Scientist: The target is an integrase from Paraburkholderia, possibly just one domain of it: MSASHAPAVHRSAAELRLAFKTLTAHHLPRVVALDKFDSLWDEVNRAATSASATAGITEYVALLKEMQLWYTEELKGPP

The starting antibody Fv, numbered sequentially along each chain, is: VH: QVQLQQSGAELMKPGASVKISCKATGYTFTYYYMAWVKQRPGHGLEWIGEISPRSGSTNYNEKFKGKATFTADTSSNTAYMQLSSLTSEDSAVYYCARLMPPFITMDYWGQGTTLTVSS VL: DIQMTQTTSSLSASLGDRVTISCRASQDISDLLNWYQQKPDGTVKLLIYYADSLESGVPSRFSGSGSGTDYSLTISNLEQEDIATYFCQQFLSFPRTFGGGTKLEIK

Computed backbone of the complex, before any changes:
Amino acid sequence: MSASHAPAVHRSAAELRLAFKTLTAHHLPRVVALDKFDSLWDEVNRAATSASATAGITEYVALLKEMQLWYTEELKGPP
Amino acid sequence: QVQLQQSGAELMKPGASVKISCKATGYTFTYYYMAWVKQRPGHGLEWIGEISPRSGSTNYNEKFKGKATFTADTSSNTAYMQLSSLTSEDSAVYYCARLMPPFITMDYWGQGTTLTVSS
Amino acid sequence: DIQMTQTTSSLSASLGDRVTISCRASQDISDLLNWYQQKPDGTVKLLIYYADSLESGVPSRFSGSGSGTDYSLTISNLEQEDIATYFCQQFLSFPRTFGGGTKLEIK
């Protein structure tokens, strides 16, 4: 039986942006970076969905675009 | 060059199960998700869901939970979708598509697999 | 679920025409919208992502525009190869959803 008082509330755009910058700054092996990226991407995407009905979606969408650009450039480099 | 080669057309009876394959070549299979899309005349395109071949993580359209099951085999670079308890409403063309980058756009699509379910 | 509506299901035009295909979302999707082309043989290609970004290898006569809930795909200087059905698709939320499609024919 899981706890019911959720951090079902997603992290803020500022917190998620920091997590993304931390991920990219560590120069992780590509496979490890992509695994961490997938988890972070899922969180940001769900946060953007949650925000679309209230306010603040712009910051999450901006972060999604930055993350996509990084992912695209990462895949162009050597593994 | 990226290619997604799907298994051939299927003719099935109601109540049966079918497994459609999607073999990926020309890119690193574990770097992208694979989406599955249904197309029926008069219903347009429906997103069934997606799978990460790297982690096995899945996301299903609630409409297809219990109907569709995704798997991926990284040793053969092949994604699979199984459809269970077939009815005539499952008759459609089914596509696999690579999600690039990542989880946003379906940039390469398979050729489609026609499924006909008839009594 | 976010509903995507393409009110025009079929459209006839002449070679050389400029054509606009409309797509409307049931809520603000903040430009998180793609356009796909399905040729008569069933071949599907991505044309436009993020509402207005042209996919690599797609002719520049294709363009996307719009914001909020209202989006459009424009084909200038229509060519024979543009005979196809065009679908919009939102990627803001799960489940991902498509418009009903607009079939383009040359008269």

Colleague: The structures and binding changes here all come from computation on predicted interfaces, with nothing measured.

Scientist: What happens with three VH changes: Y to L at position 32, Y to F at 33 and P to W at 102?

Colleague: Predicted binding is sharply reduced. In the starting design, VH Y32 touches the target's L75 and VH Y33 its D38. VH P102, in CDR-H3, nestles against the target's F37, W41 and Y71, with a backbone hydrogen bond to W41. The variant cannot be placed reliably, and no single change can be blamed.

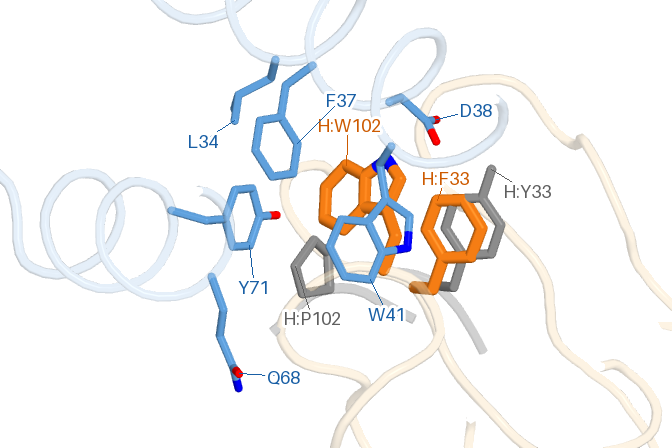
VH P102W and Y33F near target F37, D38, W41 and Y71, with old side chains gray, new ones orange and target residues blue. These views use one predicted model apiece and draw its polar contacts as dashes; the text goes by what most predictions agree on, which may be fewer bonds.

Scientist: And R to H at VH position 54?

Colleague: Predicted affinity decreases greatly. VH R54, in CDR-H2, forms salt bridges with the target's D35 and D38 and hydrogen-bonds to its L34 backbone. Histidine is shorter and mostly uncharged, which probably explains why no dependable pose emerges.

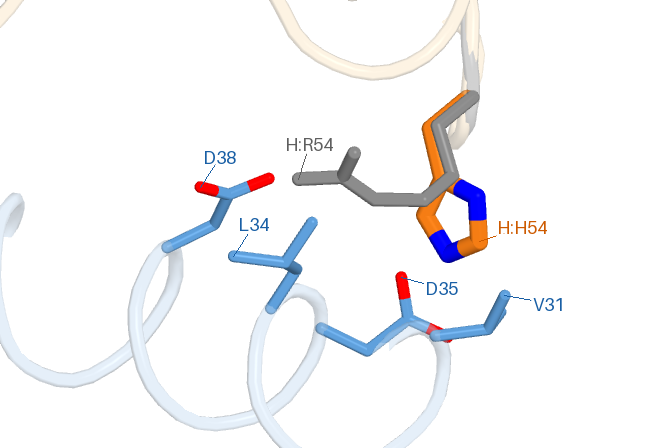
VH R54H beside target L34, D35 and D38.

Scientist: What about P to D at VH 101, I to L at VH 104 and R to N at VL 96?

Colleague: That combination is computed to be highly unfavorable. VH P101 rests against the target's Q68 and Y71, VH I104 against its W41 and Q68, and VL R96 hydrogen-bonds to its N45. The variant's placement is uncertain, so I can't say which contacts survive.

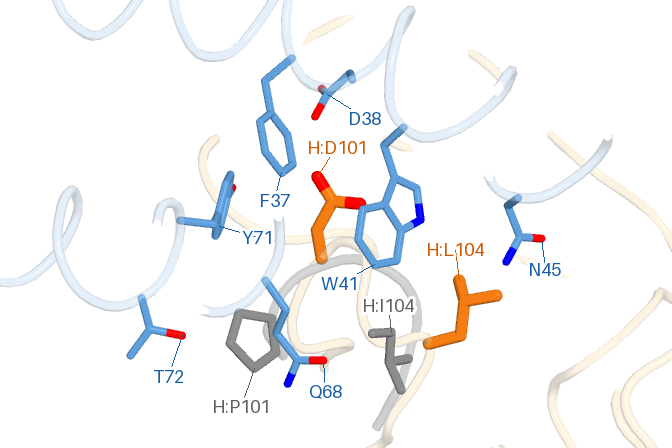
VH P101D and I104L near target W41, Q68 and Y71.

Scientist: Suppose we change Y to F at VH 31, R to Q at VH 54 and S to F at VL 30?

Colleague: The variant is predicted to bind much more weakly, with no trustworthy pose. VH Y31 lies against the target's R30, L34 and L75, while VL S30 only grazes its I57 and V61. Neutral glutamine cannot replace the salt bridges of VH R54, a plausible but unisolated cause.

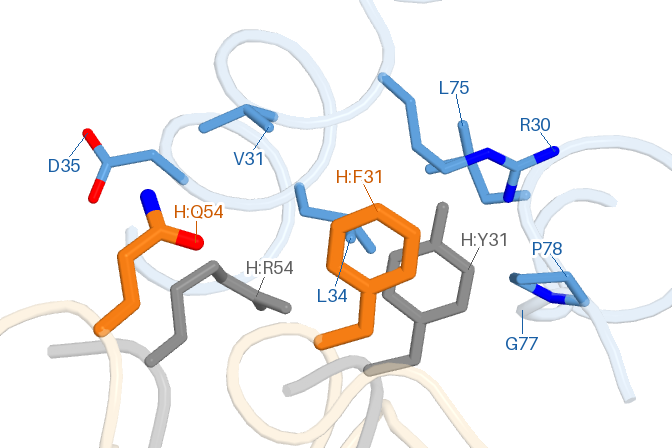
VH Y31F and R54Q near target R30, L34, D35 and L75.

Scientist: How about R to Q at VH 54, P to V at VH 101 and L to K at VL 32?

Colleague: Predicted affinity drops steeply, and the pose is unresolved. Besides removing the arginine and a loop-stiffening proline, this puts a charge where VL L32 meets the target's hydrophobic V61. Any of these could hurt.

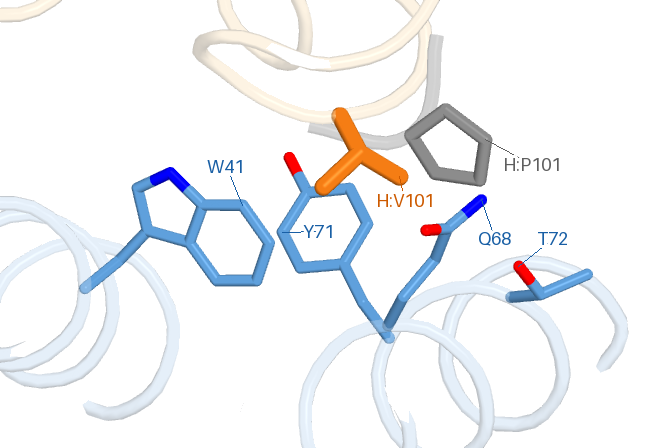
VH P101V near target W41, Q68 and Y71.

Scientist: What does R to Y at VH 54 do alone?

Colleague: It greatly reduces predicted binding and leaves no convincing pose. Tyrosine offers bulk and a hydrogen-bonding group but, like histidine and glutamine, no stable positive charge. I infer that the target's D35 and D38 favor one here.

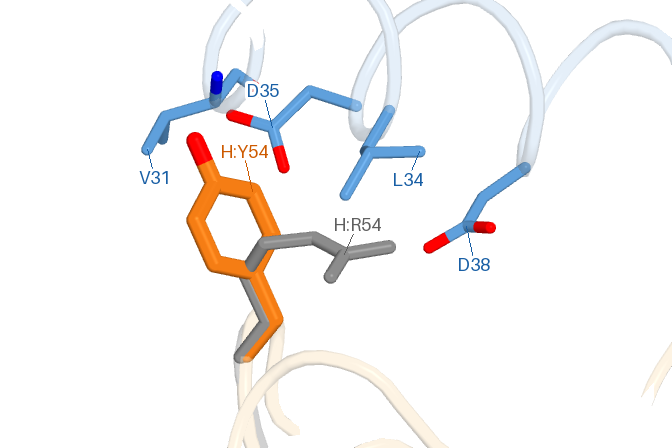
VH R54Y beside target L34, D35 and D38.

Scientist: And P to T at VH 101, P to Y at VH 102 and S to T at VL 30?

Colleague: Together they are computed to be very unfavorable. The two prolines may hold CDR-H3 in shape against the target's W41 and Y71. That remains a guess, since the VL change comes along and the variant has no reliable placement.

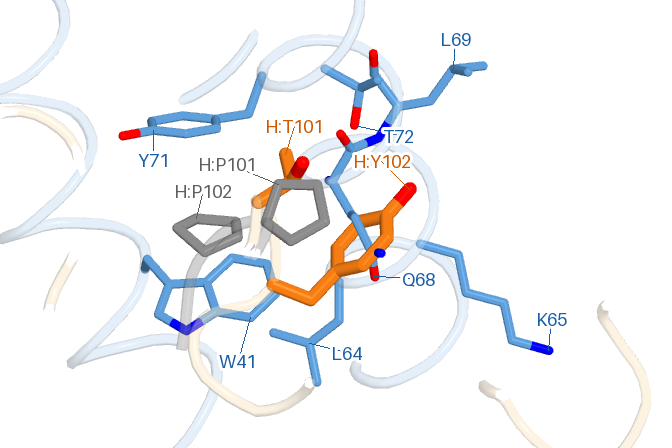
VH P101T and P102Y near target W41, Q68 and Y71.

Scientist: What if we change Y to F at VH 31, Y to D at VH 33 and F to H at VL 94?

Colleague: Predicted binding is reduced, and the new contacts are uncertain. VL F94 only brushes the target's N45 and R46 beforehand. Aspartate at VH 33 could be repelled by the target's D38, though its effect isn't separated from the others.

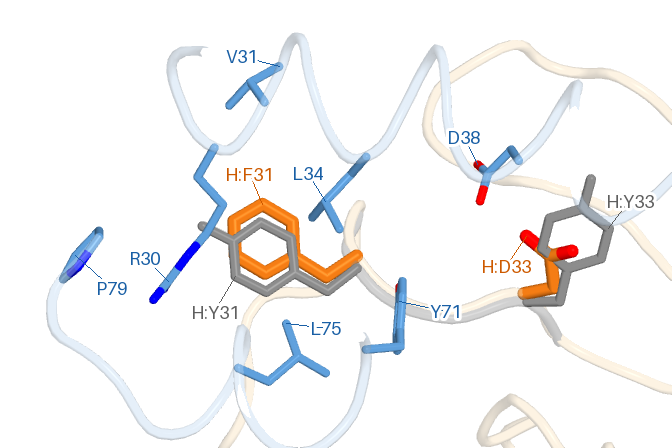
VH Y31F and Y33D near target R30, L34 and D38.

Scientist: What about Y to W at VH 33 by itself?

Colleague: Predicted affinity increases. Tyrosine simply leans on the target's D38, whereas tryptophan keeps that contact and adds a hydrogen bond, presumably through its ring NH. This seems to outweigh VH I104 losing touch with the target's Q68. The variant becomes the working design.

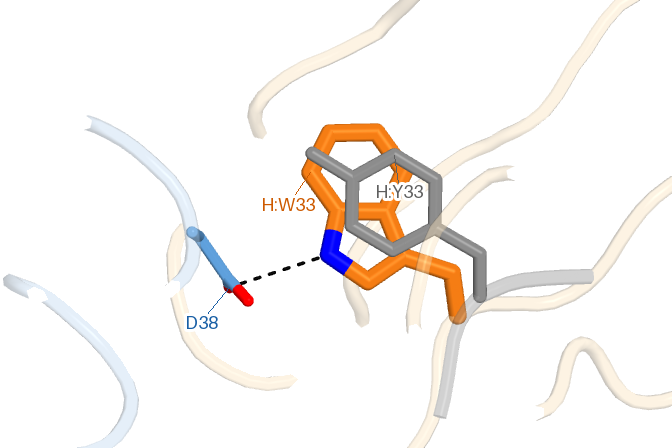
VH Y33W beside target D38.

Scientist: On that background, how do P to S at VH 102, L to F at VL 92 and R to K at VL 96 fare?

Colleague: The variant is predicted to bind far more weakly. In the working design, VL L92 contacts the target's A48, T49 and I57, with backbone hydrogen bonds to N45 and T49. VH P102 and VL R96 engage the target too, so three contact points are altered at once, and no clear pose results.

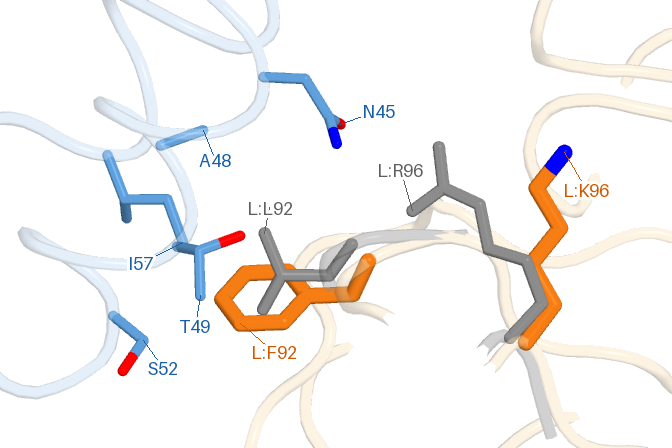
VL L92F and R96K near target N45, A48, T49 and I57.

Scientist: And Y to N at VH 31?

Colleague: Predicted affinity decreases. Asparagine keeps the backbone hydrogen bond to the target's Y71 and the contact with its L75, but loses R30 and L34. The broad ring probably covers surface that a small polar side chain cannot reach.

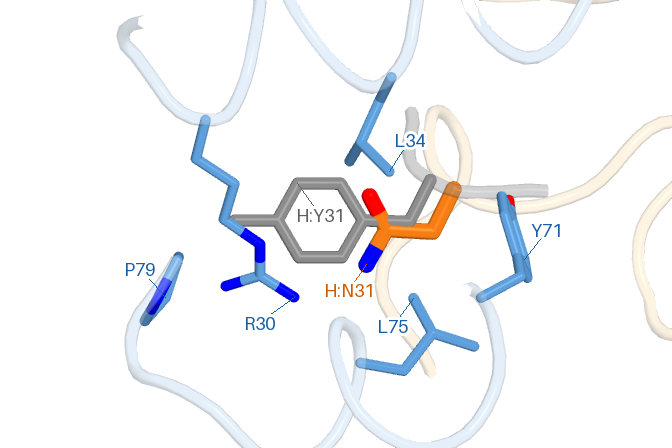
VH Y31N near target R30, L34, Y71 and L75.

Scientist: What does R to N at VL 96 do on its own?

Colleague: Predicted binding is strongly reduced, with no credible pose. Arginine reaches from CDR-L3 to hydrogen-bond with the target's N45. Asparagine can make hydrogen bonds too, but is likely too short for this one.

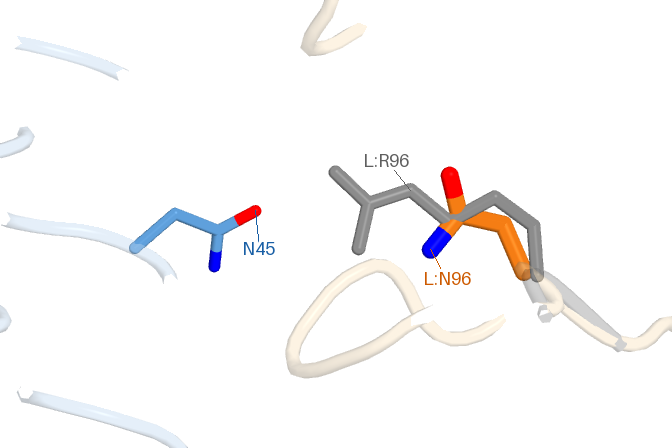
VL R96N and target N45.

Scientist: How about S to R at VL 30?

Colleague: That is computed to be very unfavorable. In the working design this CDR-L1 serine touches the target's I57. A long, charged side chain may fit poorly beside that hydrophobic residue, but the variant's pose is too uncertain to tell.

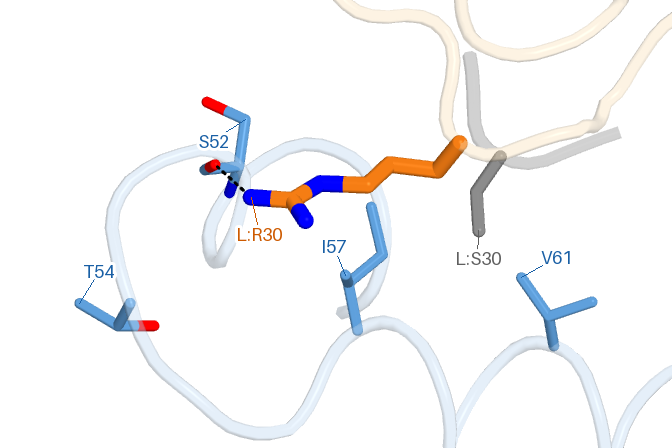
VL S30R near target I57 and V61.

Scientist: What about M to Q at VH 100, I to V at VH 104 and S to Y at VL 93?

Colleague: Predicted binding is improved, and the pose shifts. VL Y93 keeps serine's contact with the target's T49 and also reaches I57. VH M100 lies against the target's Y71 and T72, whereas glutamine only skims Y71 and K76, and VH V104 hardly meets the W41 that isoleucine contacts.

Elsewhere, VH W33 gains the target's W41 and D42, and the VH T58 backbone hydrogen-bonds to its R46. VH Y31 and Y32 lose the target's L75, and VH Y31 its bond to Y71. The gain may come from the overall reseating, and no single change earns the credit. All three carry forward into the working design.

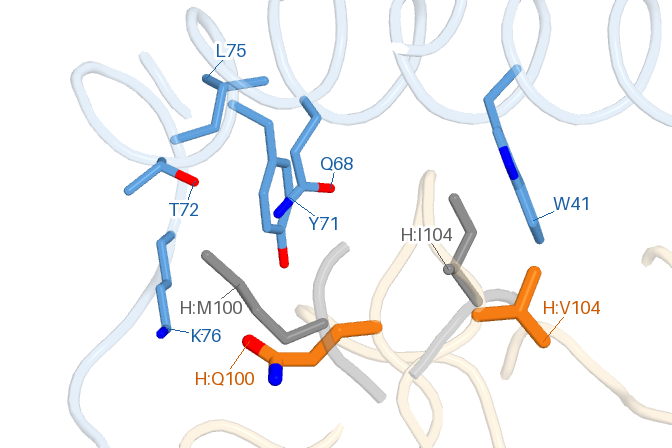
VH M100Q and I104V near target W41, Y71, T72 and K76.

Scientist: From there, what does R to S at VL 96 do?

Colleague: Predicted affinity falls a long way. The hydrogen bond to the target's N45 disappears, and serine makes no lasting contact. VH Y31 and P101 pick up the target's Y71, but VH P102 loses it, VH W33 loses the target's D42 and VL F94 its R46. As with asparagine, a short side chain seems unable to replace arginine.

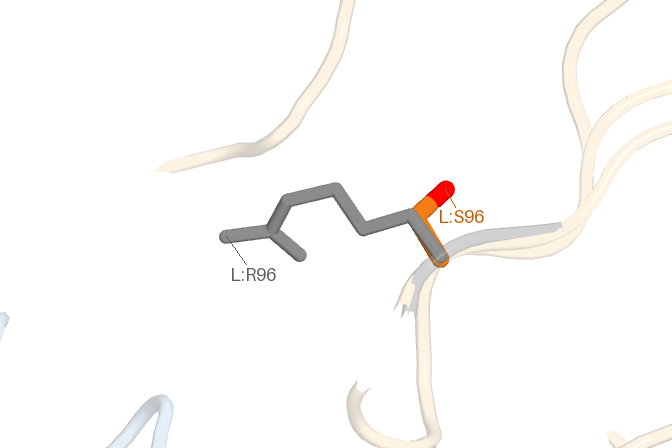
VL R96S, with no target residue close enough to be drawn.

Scientist: And Y to V at VH 32, L to F at VL 92 and R to I at VL 96?

Colleague: The variant is predicted to bind much more weakly, in a shifted pose. VH 32 trades a hydrogen bond to the target's P78 backbone for contact with L75. VL F92 keeps the target's I57 and adds A53 and a backbone bond to Y60, but VL I96 has no stable partner. Despite some new packing elsewhere, the hydrogen bonds from VH T58 to the target's R46 and VH N59 to its D42 go. Losing VL R96 is a likely contributor, given the single changes there.

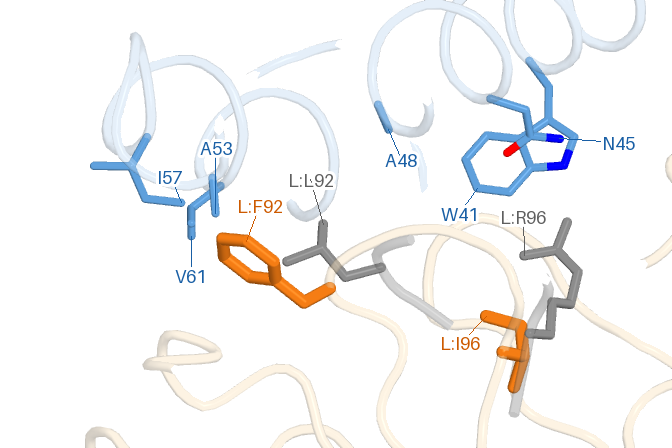
VL L92F and R96I near target N45, A53 and I57.

Scientist: Which design comes out best overall?

Colleague: The working design, with VH W33, Q100 and V104 and VL Y93. It is predicted to bind much more tightly than the start, with moderate confidence in the interface. Its sequence is: VH: QVQLQQSGAELMKPGASVKISCKATGYTFTYYWMAWVKQRPGHGLEWIGEISPRSGSTNYNEKFKGKATFTADTSSNTAYMQLSSLTSEDSAVYYCARLQPPFVTMDYWGQGTTLTVSS VL: DIQMTQTTSSLSASLGDRVTISCRASQDISDLLNWYQQKPDGTVKLLIYYADSLESGVPSRFSGSGSGTDYSLTISNLEQEDIATYFCQQFLYFPRTFGGGTKLEIK

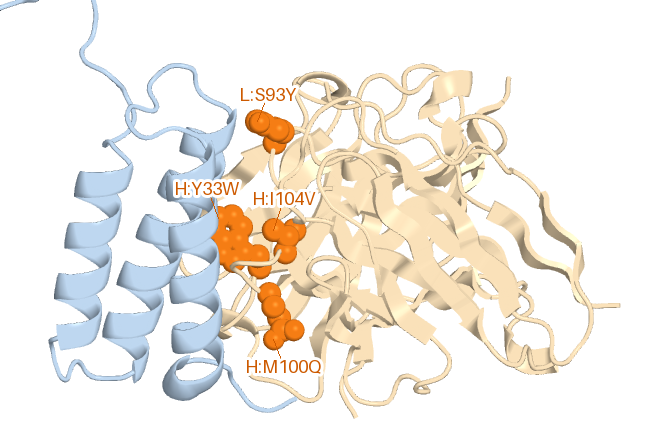
The whole final complex, with the target pale blue, the binder pale orange and side chains that differ from the start as orange spheres.

Scientist: So what does this target want from a binder?

Colleague: Along its helical surface, the predictions favor arginine at VH 54 for the target's D35 and D38, and arginine at VL 96 for its N45. They favor tryptophan at VH 33, bonding to the target's D38 and covering its W41 and D42, and a broad ring at VH 31 against its R30 and L34.

The best design also sets VH P101 and P102 against the target's W41, VH F103 along its L64, K65 and Q68, and VL L32, L92 and Y93 over its hydrophobic I57 and V61 patch, though none of these is varied alone. The predictions argue against replacing either arginine, putting asparagine at VH 31 or placing arginine at VL 30, and, more tentatively, against disturbing the CDR-H3 prolines.